Antibody Fv variants against an SD-repeat containing protein B domain-containing protein

Our target is an SD-repeat containing protein B domain-containing protein, with this sequence: MRAHLMALAALALAISPALSAGRKGTRFWNLTGAELNQVRLAPAGTTQWGRNQCENDRDGTVDFDERLQVTDVQPGVYDVQVRDVSGRTCLAHNVTVKEGEVFAVHERDLTNCSK

Our starting binder is this antibody Fv: VH: EVQLVQSGAEVKKPGSSVKVSCKASGYTFNAKYMHWVRQAPGQGLEWIGEIRIKYGKPNYNQKFKDRATLTVDKSTSTAYMELSSLRSEDTAVYYCARNDLRDKSSSAMSIWGQGTLVTVSS VL: DIQMTQSPSSVSASVGDRVTITCKASQGVSFYFAWYQQKPGKSPKLLIYAGGYLASGVPSRFSDSGSGTDFTLTISSLQPEDFATYFCQQYKSSTITFGGGTKVEIK

Numbering is sequential along each chain. Binder residues are labelled heavy or light, and all others belong to the target. Every structure and binding effect here is computed, and none is an experimental measurement.

The site centres on a loop where positively charged R58 sits between D57 and D59. Together with E35, D63, D65 and E66, these aspartates offer the heavy chain plenty of negative charge. The light chain faces a basic and polar patch formed by R23, K24, R27, N56 and Q69. Each trial starts from the best design so far, which we call the parent.

The first trial makes two heavy-chain changes, R to K at position 52 and K to E at position 104, and the pair is predicted to be tolerated. In CDR-H2, heavy R52 forms salt bridges with E35 and D63, while the lysine pairs with E35 and D59. In CDR-H3, heavy K104 rests against R67, whereas the glutamate hydrogen bonds to Q69. The pose shifts, apparently trading contacts for others of similar worth, and the parent stays.

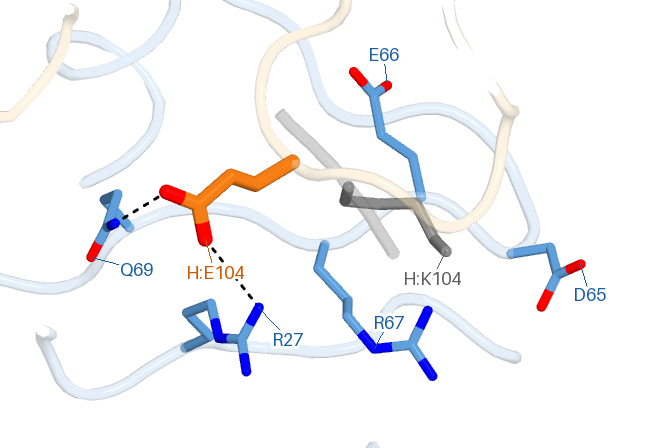
Heavy K to E at position 104, with the old side chain gray, the new one orange, and target R27, D65, E66, R67 and Q69 blue. The close-ups each come from a single predicted structure, whose polar contacts are dashed; the text counts only contacts that most of the models share.

Next comes K to W at position 92 of the light chain, which is predicted to be damaging. This CDR-L3 lysine only grazes R58, and the variant cannot be placed reliably on the target, so the contacts leave the loss unexplained.

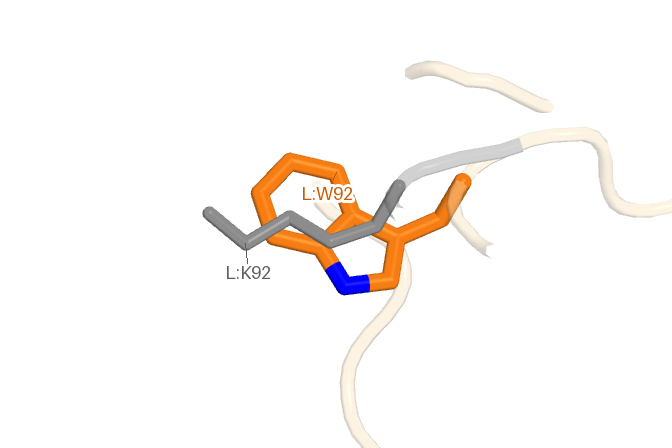
Light K to W at position 92, with no target residue near enough to draw.

In the third trial, the heavy chain takes K to V at position 32 and S to N at position 106. Together they are predicted to destabilize the complex. Heavy K32, in CDR-H1, forms salt bridges with D57 and E66 and hydrogen bonds to T61, while heavy S106 hardly reaches D57 and E66. Losing the charge is a plausible cause, but the variant's pose is uncertain and we cannot separate the two changes.

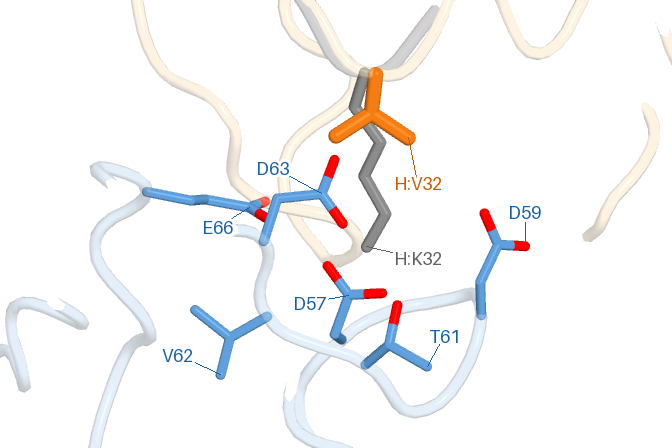
Heavy K to V at position 32, laid onto the parent's pose among target D57, D59, T61, D63 and E66.

A single change, K to D at position 32 of the heavy chain, is predicted to be damaging. Again there is no dependable pose, but an aspartate in place of the lysine would probably be repelled by D57 and E66.

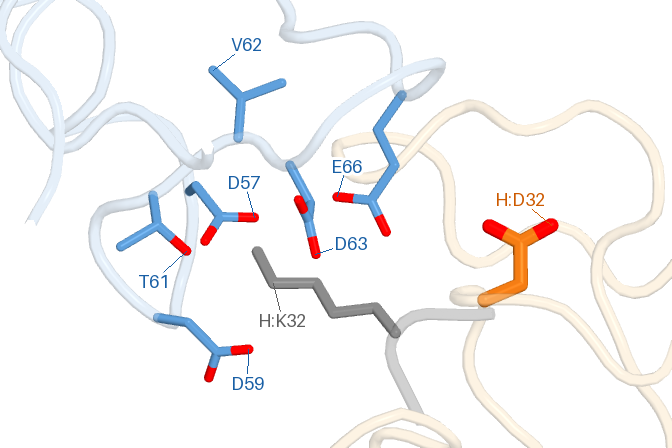
Heavy K to D at position 32, with target D57, D59, T61, D63 and E66.

Turning to CDR-L2, A to H at position 50 of the light chain is predicted to be advantageous. The alanine scarcely meets R23 and Q69. Histidine reaches farther, lying against R27 and hydrogen bonding to Q69, and light F31 gains contact with R23, K24 and G25. These gains seem to outweigh the lost contact between heavy L101 and E66, and the variant becomes the parent.

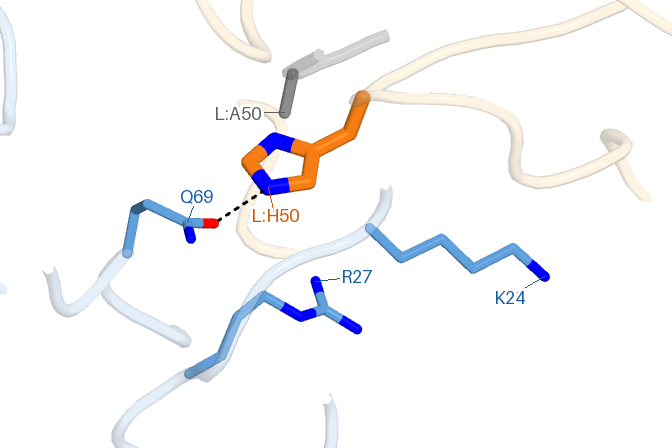
Light A to H at position 50, beside target K24, R27 and Q69.

The sixth trial combines G to Q at position 51 with S to E at position 94, both in the light chain, and is predicted to be strongly damaging. Light G51 makes a backbone hydrogen bond to R23, and light S94 brushes R58. Neither replacement holds a lasting contact. The pose shifts, and light F31 leaves R23 and K24. Either change could be responsible.

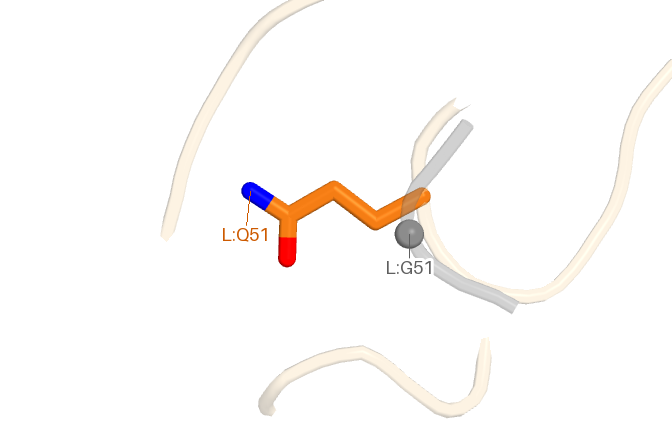
Light G to Q at position 51, with the parent laid onto the new pose and no target residue in drawing range.

Back in the heavy chain, Y to N at position 55 and S to G at position 107 are together predicted to stabilize the complex. Both give up a hydrogen bond, heavy Y55 to E35 and heavy S107 to R58. Elsewhere, heavy Y33 settles against D59 and light Y32 against N56, while heavy K32 gains a hydrogen bond to T61 and loses its salt bridge with D57. Smaller side chains may let the neighbours seat better, though the contacts give no clear explanation. Both changes carry forward.

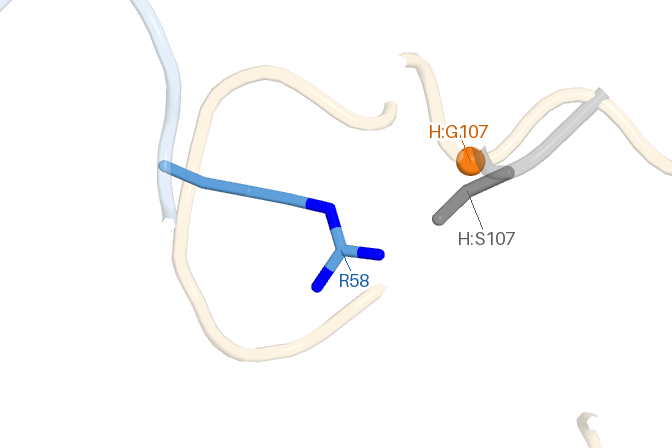
Heavy S to G at position 107, next to target R58.

The eighth trial pairs heavy K to H at position 32 with light H to W at position 50, and is predicted to destabilize the complex severely. In this parent, heavy K32 pairs with D59 and E66. Histidine, shorter and mostly uncharged, keeps no steady contact. Light W50 still touches Q69 but lacks the hydrogen bond and the R27 contact of light H50. The pose shifts, and both changes may contribute.

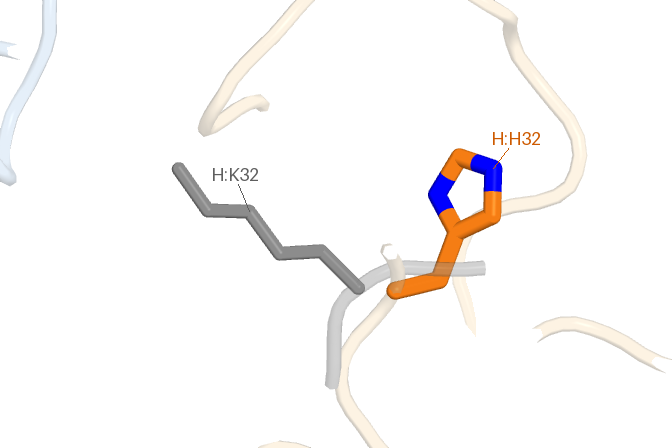
Heavy K to H at position 32, with the parent laid onto the new pose and no target residue close enough to show.

Now take heavy Y to L at position 33 together with light H to A at position 50. This is predicted to be advantageous. Heavy Y33 hydrogen bonds to D59, whereas leucine lies against both R58 and D59, plausibly using their carbon-rich portions. The restored light A50 is barely in contact. Around them, heavy R52 gains a salt bridge with D59 and heavy D103 one with R67, while heavy K32 lets go of D59 and T61. The gain belongs to the pair, and both enter the parent.

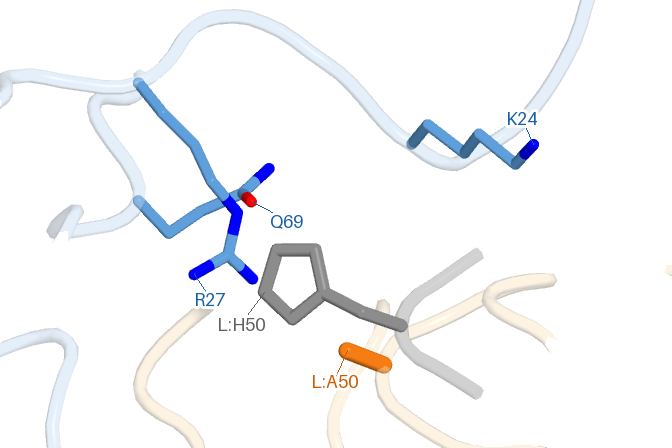
Light H to A at position 50, beside target K24, R27 and Q69.

The tenth trial, heavy L to N at position 33 with light F to Y at position 31, is predicted to be strongly damaging. Heavy N33 hydrogen bonds to D59 but no longer covers R58, while either light-chain ring rests on Q69. Heavy E50 ends up near the like-charged D59, and heavy D103 loses its salt bridge with R67. Lost packing and added repulsion could both matter.

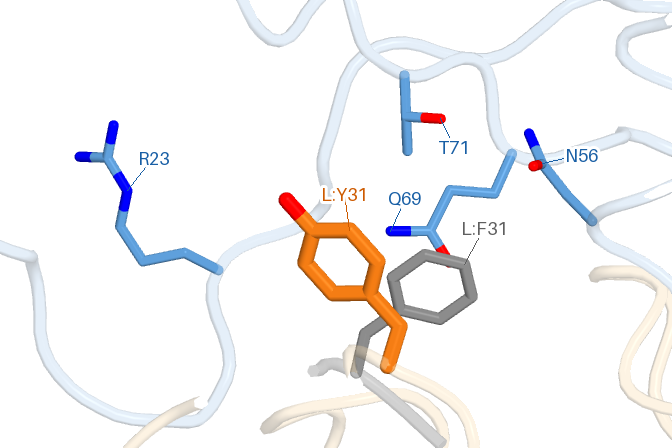
Light F to Y at position 31, with target R23, N56, Q69 and T71.

Changing E to W at position 50 of the heavy chain is predicted to destabilize the complex. This CDR-H2 glutamate forms a salt bridge with R58. Tryptophan can lie against the arginine but cannot balance its charge, and its bulk may be why heavy L33 also loses touch with R58.

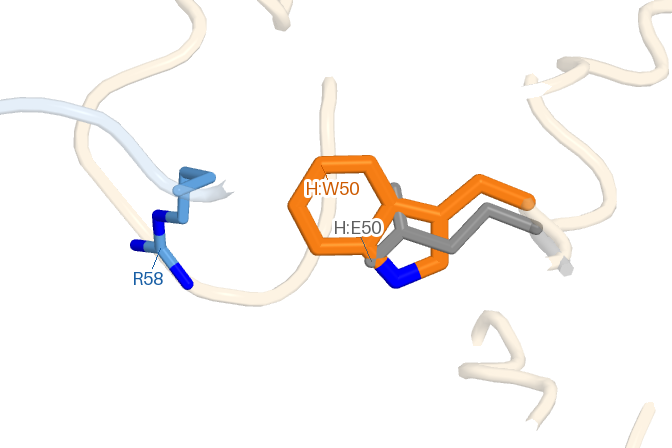
Heavy E to W at position 50, facing target R58.

In the twelfth trial, heavy L to Y at position 33 accompanies light G to A at position 51, and the combination is predicted to be damaging. The tyrosine regains its hydrogen bond to D59, but the packing against R58 disappears, as do the bonds from heavy R52 to D59. Light A51 loses the backbone hydrogen bond to R23.

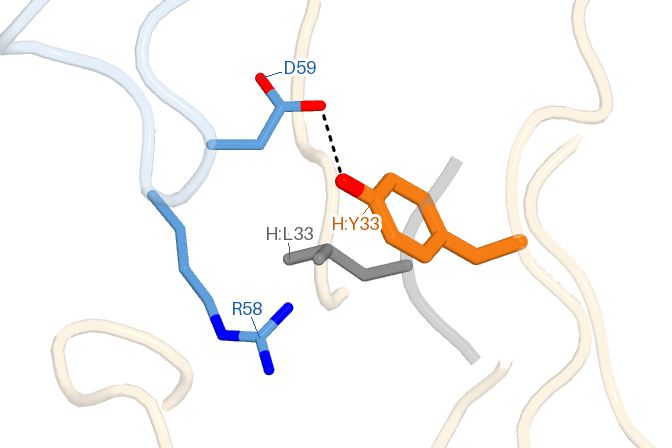
Heavy L to Y at position 33, with target R58 and D59.

On its own, G to A at position 51 of the light chain is predicted to be tolerated, and the parent stays. The bond to R23 again goes, perhaps offset by new salt bridges from heavy D103 to K24 and R27. This points to the tyrosine as the likelier cost in the previous trial.

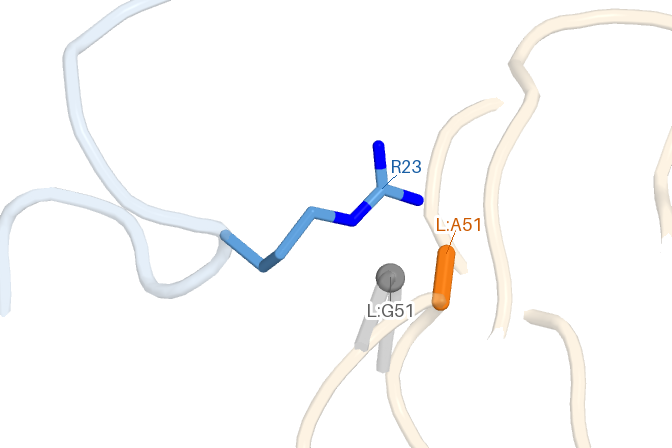
Light G to A at position 51, near target R23.

The fourteenth trial changes V to I at position 29 and S to G at position 93 in the light chain, and is predicted to be neutral. Neither light V29 nor its replacement holds a target contact. Light S93 bonds to R58 through its backbone, which glycine can also do. The parent is retained.

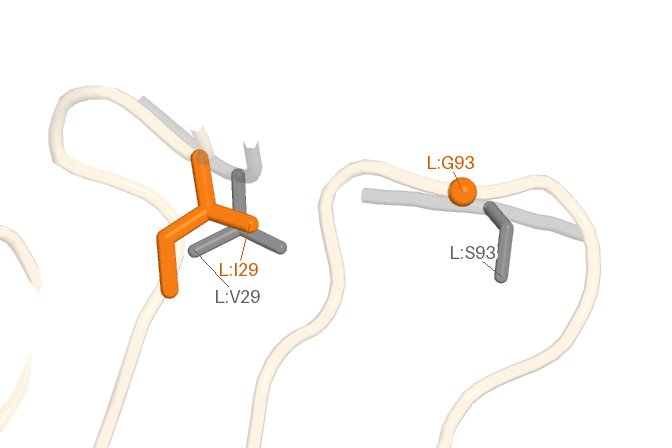
Light S to G at position 93 and V to I at position 29, with no target residue near enough to draw.

The best design overall comes from the ninth trial and is predicted to form a far more stable complex than the start. It carries heavy L33, N55 and G107, with the light chain back at its starting sequence: VH: EVQLVQSGAEVKKPGSSVKVSCKASGYTFNAKLMHWVRQAPGQGLEWIGEIRIKNGKPNYNQKFKDRATLTVDKSTSTAYMELSSLRSEDTAVYYCARNDLRDKSSGAMSIWGQGTLVTVSS VL: DIQMTQSPSSVSASVGDRVTITCKASQGVSFYFAWYQQKPGKSPKLLIYAGGYLASGVPSRFSDSGSGTDFTLTISSLQPEDFATYFCQQYKSSTITFGGGTKVEIK

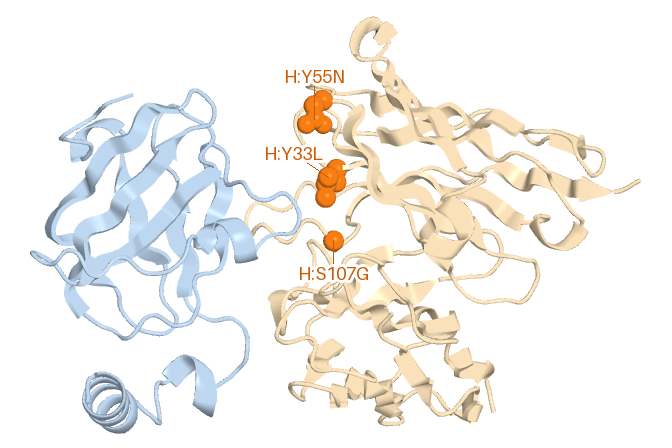
The whole final complex, with the target pale blue, the binder pale orange, and side chains that differ from the start as orange spheres.

So what does this target want? The predictions favor positive side chains facing its acidic residues: heavy K32 at E66, heavy R52 at D59, heavy K54 at E35 and heavy R102 at D65. In the final model, heavy K104 also reaches D57, D59 and E66, although a pair of changes that replaces it is tolerated in the starting design. At R58, they favor the negative charge of heavy E50 beside an aliphatic side chain at heavy 33, with backbone hydrogen bonds from CDR-L3. Smaller residues at heavy 55 and 107 are favored as a pair, and the aromatic light F31, Y32 and Y53 cover Q69, N56, K24 and R27.

The predictions argue against an acid at heavy 32, and every variant lacking that lysine fares worse. They also disfavor tryptophan at heavy 50 or light 92. Less certainly, because these changes come in pairs, they disfavor replacing heavy L33 with tyrosine or asparagine, and placing glutamine at light 51 or glutamate at light 94.